# A nanobody against an Apilactobacillus N-acetyltransferase

Our subject was a patch of β-strands and adjoining loops on an N-acetyltransferase from Apilactobacillus, a surface where aromatic and aliphatic side chains lay among charged ones. All the structures and outcomes here came from a model's predictions, and none from an experiment.

The target sequence, possibly one domain of the protein, was: MQFSYDQENIYLIDNDYAIAKANFTVKNNILSINHIIVEKQYRGKGIARQLMLEVIKYSEKNNLLICPICEYAKMFFKHNSKYDHLLNN

The starting nanobody was: QVQLVESGGGMVQPGGSLRLSCAASGFWIRMNWMSWVRRAPGKGPEWVSTIADDEGTTYYADSVKGRFTISRDNAKNTLYLQMNSLKPEDTALYYCARNSAGSTALEAMTYWGQGTQVTVSS

Here is the predicted structure of the unmutated complex.
């Protein structure tokens, strides 16, 4: 599995097939996580967590703070306080 | 690299039909909101139709409802616009666009193709 990127999405790819994505917006050095999509057959396998870790890695590489908009992203940061230094506020 | 290439435009008489295609590369159509936008001669861009990124929910401008159908073929990574009962006022350059916000606002259209010309005249 590998990650692929554009200006609005981070995709998780399995054999040239995108199985999940994280959609985001970057404005004023803040990355807002808008929603996470995981293909139905890939749900419950830790894929959304893998995407969140990659979003964090991407944000750190690009010196961005994070604003978790979607419920999954909000819960992720609530349960992983070691990343609080990346939160906007 | 995100690319969108439209095709299938042409000249057709009023009441006729055309099917536009938009081949996507660098991303997956099934995971993105996709839109058709048109630009008539001497006018600004006008939103035509949108298909959602998950279950394929479709939306249409009032001017095209019942005549146009947006669809996609995920295996070919291609977006379509079936245009029936064409009118002279449908004459425009038709663009395929990726829609970042699931919105009819043109500001949500972040990647565009070069367009394909549709001309409806007798």
């Amino acid at each position: 599995m590998q990650f692929s990127y554009d200006q609005e999405n981070i995709y998780l790819i399995d054999n040239d097939y995108a199985i999940a994505k994280a959609n985001f917006t970057v404005k004023n050095n803040i990355l807002s996580i808008n929603h996470i999509i995981v293909e139905k057959q890939y749900r419950g396998k830790g894929i959304a967590r893998q995407l969140m870790l990659e979003v964090i890695k991407y944000s750190e590489k690009n010196n961005l703070l994070i604003c978790p908009i979607c419920e999954y992203a909000k819960m992720f940061f609530k349960h992983n306080s070691k990343y609080d230094h990346l939160l906007n506020n | 690299q995100v690319q969108l290439v439209e095709s299938g435009g042409g000249m057709v008489q009023p009441g006729g039909s055309l099917r536009l295609s938009c081949a996507a590369s660098g991303f997956w159509i099934r995971m993105n909101w996709m839109s058709w936008v048109r630009r008539a001669p001497g006018k600004g861009p006008e939103w035509v139709s949108t298909i959602a990124d998950d279950e394929g929910t479709t939306y249409y401008a009032d001017s095209v409802k019942g005549r146009f159908t947006i669809s996609r073929d995920n295996a070919k990574n291609t977006l379509y616009l079936q245009m029936n009962s064409l009118k002279p006022e449908d004459t425009a350059l038709y663009y395929c666009a990726r829609n970042s916000a699931g919105s009819t606002a043109l500001e949500a259209m972040t990647y565009w193709g070069q367009g394909t010309q549709v001309t409806v005249s007798s």

Numbering ran sequentially along each chain, without an antibody numbering scheme. Each candidate was compared with the parent, meaning the best design up to that point.

## The middle of CDR1

For the first candidate, N32V in the binder's CDR1, the predicted affinity declined. Valine replaced a hydrogen-bonding amide with a branched hydrocarbon. The model could not place either design reliably on the target, so no contact explained the decline.

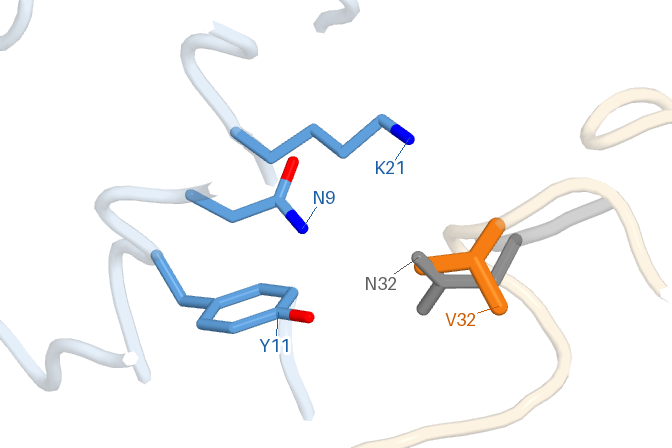
N32V near target Asn9, Tyr11 and Lys21, with the old side chain gray, the new one orange and target residues blue, as in every close-up. The close-ups each come from a single predicted structure, whose polar contacts are dashed; the description keeps to bonds found in a majority of the models.

When W28V/R30K/S100L was introduced, the computed verdict for binding was impairment. This candidate shrank one CDR1 side chain, exchanged one positive residue for another and removed a CDR3 hydroxyl. Its placement was uncertain too, and the blame could not be divided.

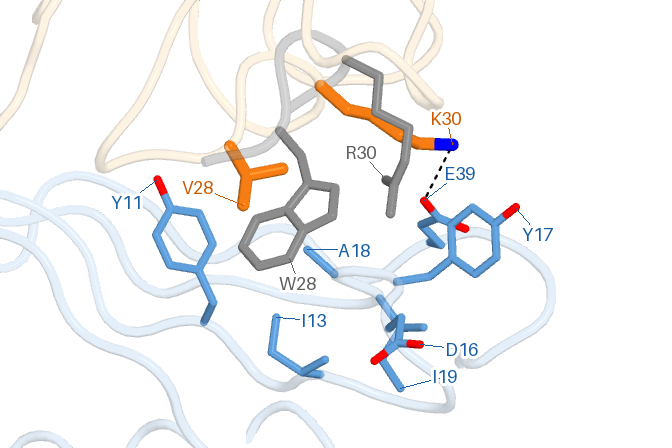
The W28V/R30K substitutions, with target Tyr11, Ile13, Tyr17 and Ala18.

For W28I/R30F/T110R, the model expected binding to fall. CDR1 lost an indole and traded a charge for a phenyl ring, while CDR3 gained an arginine. Again there were no dependable contacts to interpret.

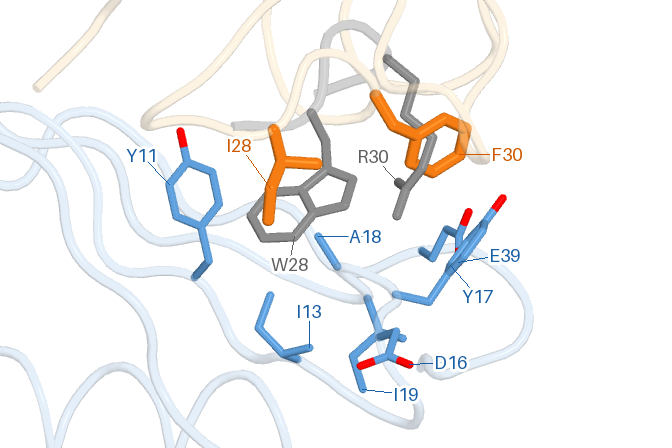
The W28I/R30F substitutions, with target Tyr11, Ile13, Tyr17 and Ala18.

Relative to the parent, R30L seemed in the model to disfavor complex formation. No clear binding geometry emerged. Evidently, replacing the charge at binder position 30 with a hydrophobic side chain was not enough in itself, and the starting design remained the parent.

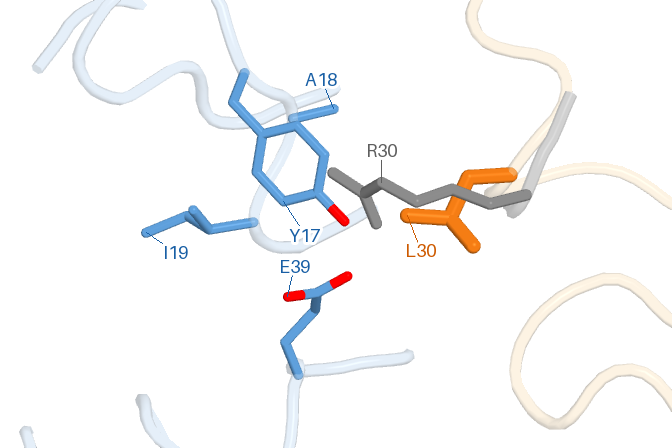
R30L beside target Tyr17, Ala18, Ile19 and Glu39.

Given R30H, the model expected greatly improved binding. With arginine the nanobody had no settled position, but now binder His30 rested against target Tyr17 and Ala18 and hydrogen-bonded to the Ala18 backbone. A compact, polar ring plausibly suited this spot because it could pack and bond at short range, whereas arginine was long and flexible and leucine had no polar group to offer. This candidate became the parent.

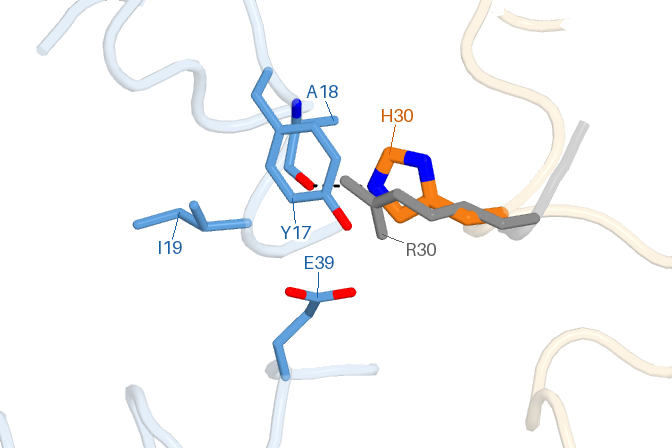
R30H beside target Tyr17, Ala18, Ile19 and Glu39.

## Target Tyr11 and the neighboring loop

N32D amounted to a large downgrade in predicted binding. In the parent, binder Asn32 hydrogen-bonded to target Tyr11, but with aspartate the model lost confidence in the whole arrangement. The two side chains were nearly the same shape, so the likely trouble was the added negative charge or the loss of the amide as a hydrogen-bond donor.

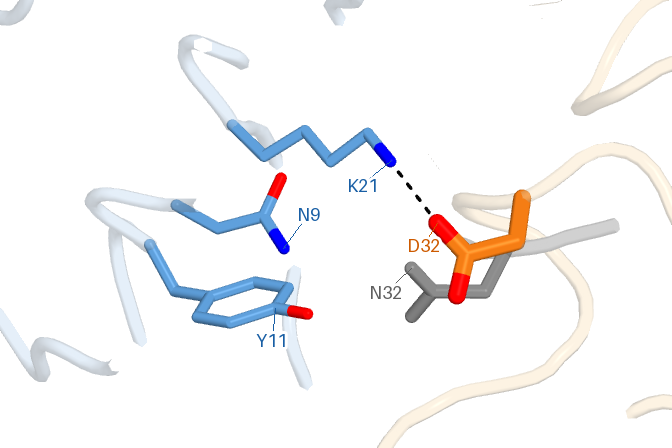
N32D with target Asn9, Tyr11 and Lys21.

For the Y111D candidate, the modelled affinity declined steeply. Binder Tyr111, in CDR3, had only grazed target Gln7 and Glu8, yet its replacement left no reliable complex. So light a contact hardly explained the size of the loss. Repulsion from target Glu8 may have contributed, or the tyrosine may have supported its own loop.

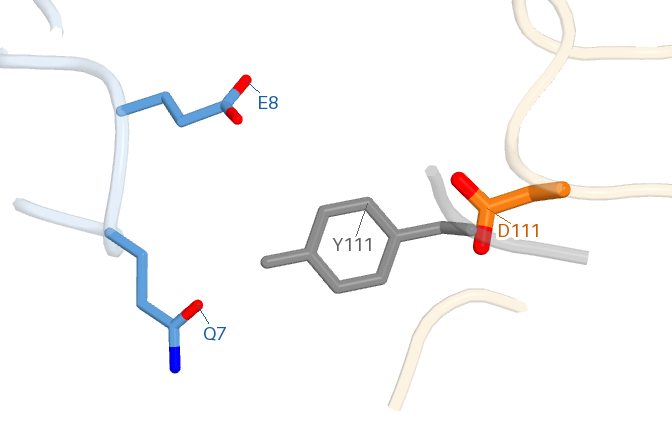
Y111D with target Gln7 and Glu8.

## The strands around target Ala18

When H30Y was introduced, the predicted verdict for binding was impairment. Binder Tyr30 kept the hydrogen bond to the backbone of target Ala18, but leaned on target Glu39 instead of Tyr17 and Ala18. Elsewhere, binder Asp53 gained a salt bridge with target Lys21, and binder Trp28 lost touch with target Ser4. The longer ring apparently shifted the fit, at a cost the new salt bridge did not repay.

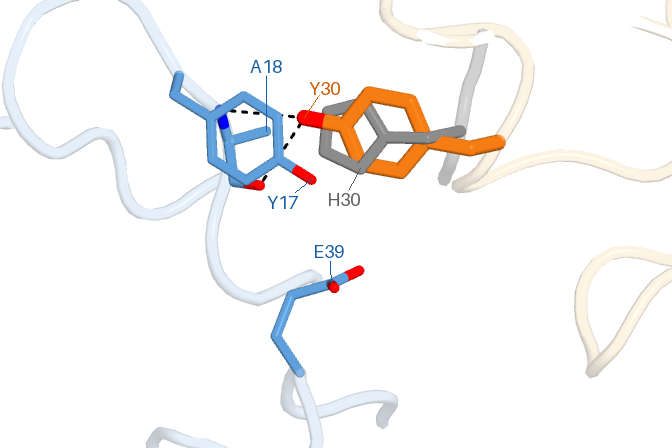
H30Y beside target Tyr17, Ala18 and Glu39.

For W28L, the model expected binding to fall sharply. Binder Trp28 had spread across target Ser4, Tyr11, Ile13, Tyr17 and Ala18, and had hydrogen-bonded to the backbone of target Asp16. The leucine candidate could not be placed with confidence, which suggested that a smaller aliphatic group was a poor substitute for a broad, flat ring.

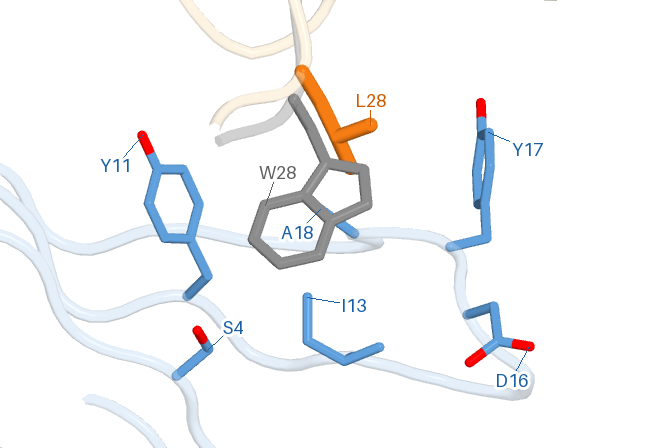
W28L among target Ser4, Tyr11, Ile13, Asp16, Tyr17 and Ala18.

Relative to the parent, H30T/N32W/R98Y was predicted to strongly disfavor complex formation. It removed the binder histidine at target Ala18, the asparagine at target Tyr11, and a CDR3 arginine that had formed salt bridges with target Asp6 and Glu8. No trustworthy arrangement remained, and any of the substitutions could have been responsible.

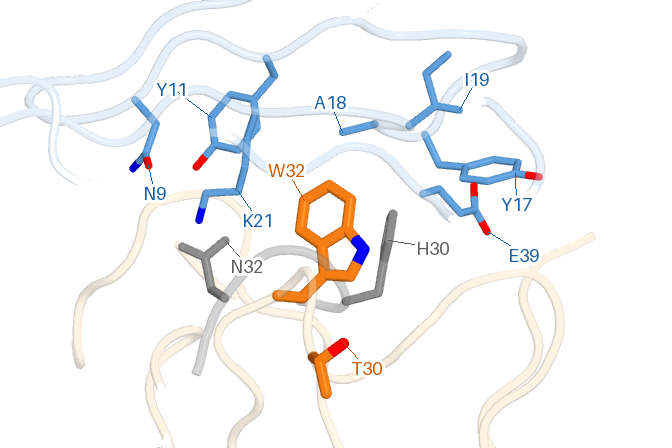
The H30T/N32W substitutions, with target Tyr11, Tyr17, Ala18 and Lys21.

Given N32Y, the model expected greatly diminished binding. The hydrogen bond from binder Asn32 to target Tyr11 gave way to an uncertain placement. Tyrosine could hydrogen-bond too, but its hydroxyl sat on a much bulkier frame. Together with the valine and aspartate results, this implied a preference for a small, neutral, polar side chain.

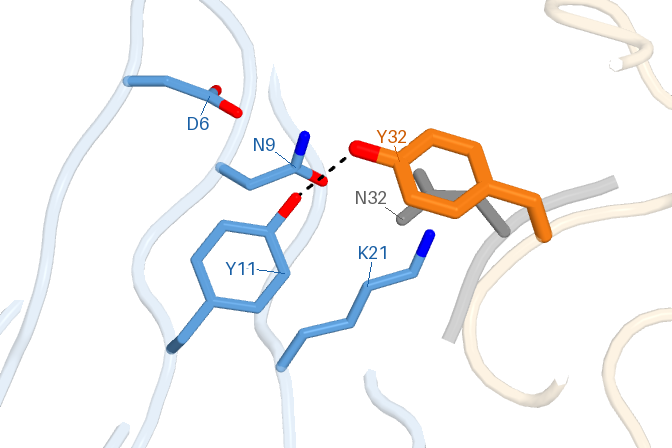
N32Y with target Asp6, Asn9, Tyr11 and Lys21.

## The acidic patch and the surface around target Lys21

R98E came out as a major downgrade to computed binding. Binder Arg98 had paired with target Asp6 and Glu8, and after the charge reversal the model found no convincing complex. The natural inference was that attraction to this acidic patch had turned into repulsion.

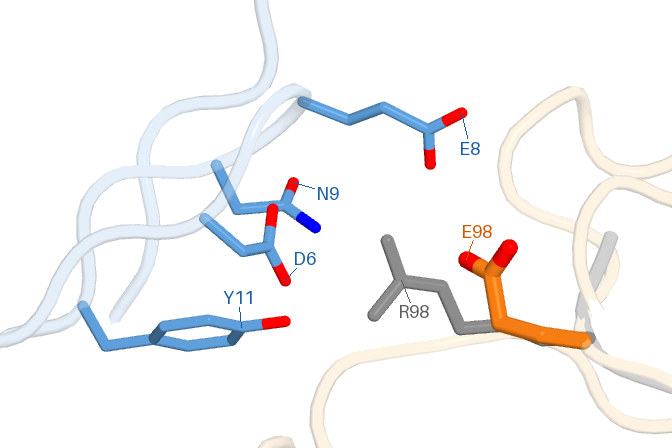
R98E, laid onto the parent's pose, with target Asp6, Glu8, Asn9 and Tyr11.

For the D53K candidate, the predicted affinity declined severely. Binder Asp53, in CDR2, had merely brushed target Ile37, and the lysine version had no dependable orientation. That contact did not account for the result, although a positive charge near target Lys21 might have been unwelcome.

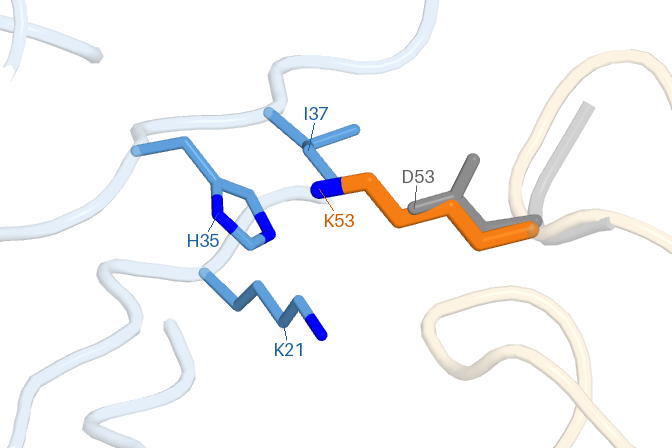
D53K, laid onto the parent's pose, with target Lys21, His35 and Ile37.

When R98Y was introduced alone, the model's verdict for binding was impairment. Tyrosine could not reproduce the salt bridges to target Asp6 and Glu8, and the placement became doubtful. The penalty was smaller than with glutamate, consistent with a patch that preferred a positive partner and tolerated a negative one least.

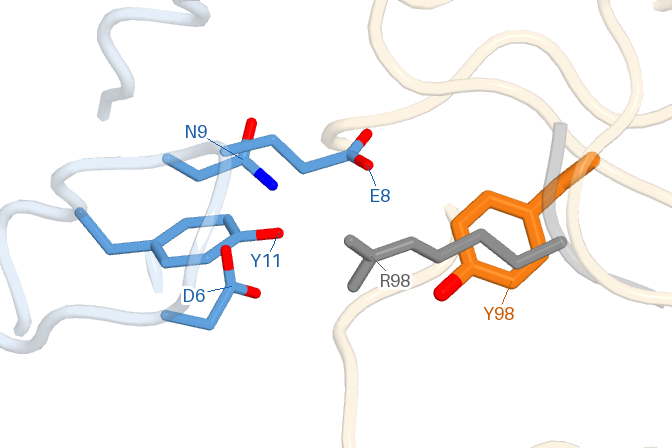
R98Y with target Asp6, Glu8, Asn9 and Tyr11.

For W28A/H30W/M31V, the model expected binding to fall a long way. Besides altering binder Trp28 and His30, this candidate shortened binder Met31, which had lain against target Tyr11, the stretch from Ala18 to Lys21, and Glu39, with a backbone hydrogen bond to Lys21. The complex was no longer well defined, and the separate effects could not be untangled.

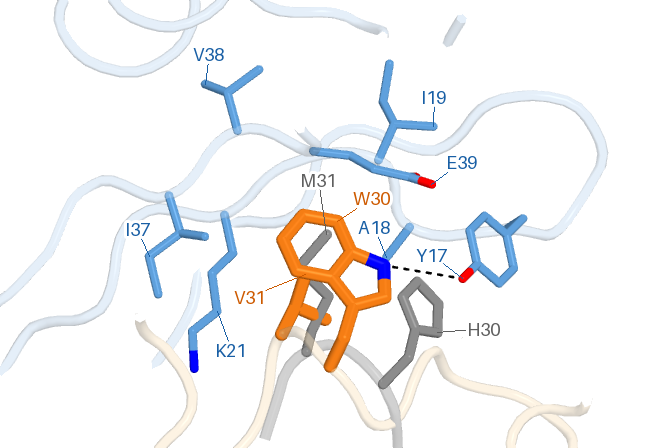
The H30W/M31V substitutions, with target Tyr17, Ala18, Ile19, Lys21 and Glu39.

Relative to the parent, M31R seemed in the calculations to weigh heavily against complex formation. The broad packing of binder Met31 around target Tyr11 and Ala20 had no reliable counterpart with arginine. A charged group was probably hard to bury there, especially beside target Lys21. The parent still carried R30H alone.

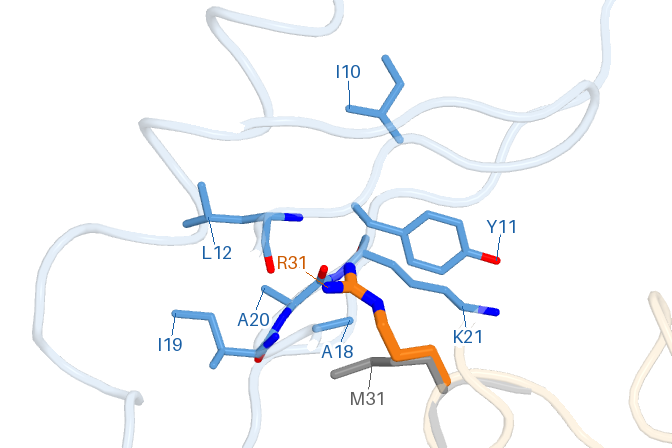
M31R, laid onto the parent's pose, with target Tyr11, Ala18, Ile19, Ala20 and Lys21.

## Target Ile37, His35 and the CDR1 contact surface

D54V counted as an upgrade to predicted binding. Binder Asp54, in CDR2, had made no lasting contact, whereas valine nestled against target Ile37. A small hydrocarbon presumably suited that isoleucine better than a carboxylate that preferred water. The substitution was carried forward with R30H.

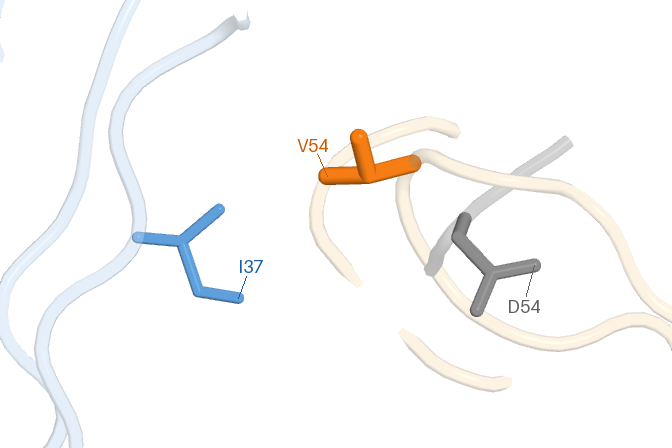
D54V beside target Ile37.

For the W28Y/A101P/G102R candidate, the predicted affinity improved. Binder Tyr28 kept tryptophan's packing on target Tyr11, Ile13 and Ala18, while giving up target Ser4 and the hydrogen bond to the Asp16 backbone. In CDR3, binder Pro101 made no persistent contact, like the alanine before it, though it may have stiffened the loop. Binder Arg102 reached target His35, where glycine had held no steady partner. No substitution could be credited individually, and all were kept.

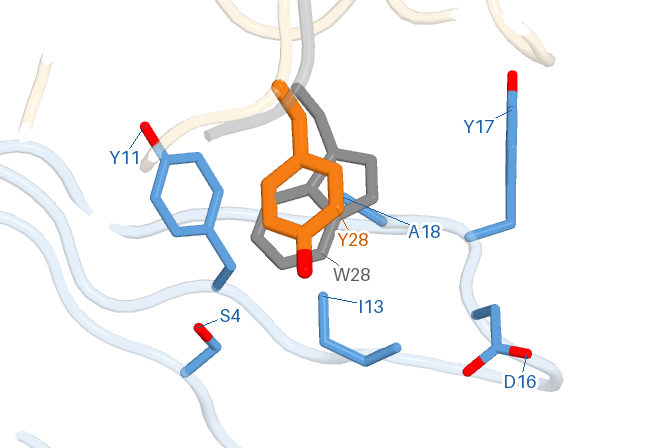
The W28Y substitution, among target Ser4, Tyr11, Ile13, Asp16, Tyr17 and Ala18.

## The interface as a whole

The best design carried W28Y/R30H/D54V/A101P/G102R. Its predicted binding ranked far above that of the start, although the model was only moderately confident of the interface.

Its sequence was: QVQLVESGGGMVQPGGSLRLSCAASGFYIHMNWMSWVRRAPGKGPEWVSTIADVEGTTYYADSVKGRFTISRDNAKNTLYLQMNSLKPEDTALYYCARNSPRSTALEAMTYWGQGTQVTVSS

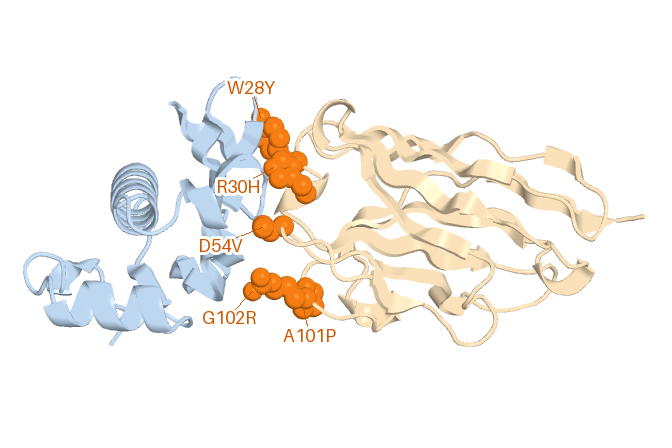
The whole final complex, with the target pale blue, the binder pale orange and the side chains that differ from the start as orange spheres.

So what did this target want? The predictions favored a CDR1 fitted closely to the strands around target Tyr11 and Ala18. On the binder, that meant an aromatic ring at 28, histidine at 30 to pack and to bond with the target backbone, flexible and nonpolar methionine at 31, and asparagine at 32, which in the final design hydrogen-bonded to target Tyr11 and Lys21.

Around that core, they favored a positive side chain at binder position 98 for target Asp6 and Glu8, and a small hydrophobic one at 54 for target Ile37, which binder Asp53 also touched. In the final design, binder Tyr111 hydrogen-bonded to target Gln7 and lay against Glu8. Binder Ser100 bonded to that same glutamate and binder Arg102 met target His35, though neither position was tested alone.

The changes to avoid in the binder, according to the predictions, were aliphatic residues at 28, arginine, leucine or a larger ring at 30, arginine at 31, and hydrophobic, acidic or bulky replacements at 32. The model likewise disfavored lysine at 53 and a negative charge at 98 or 111, facing the target's acidic patch.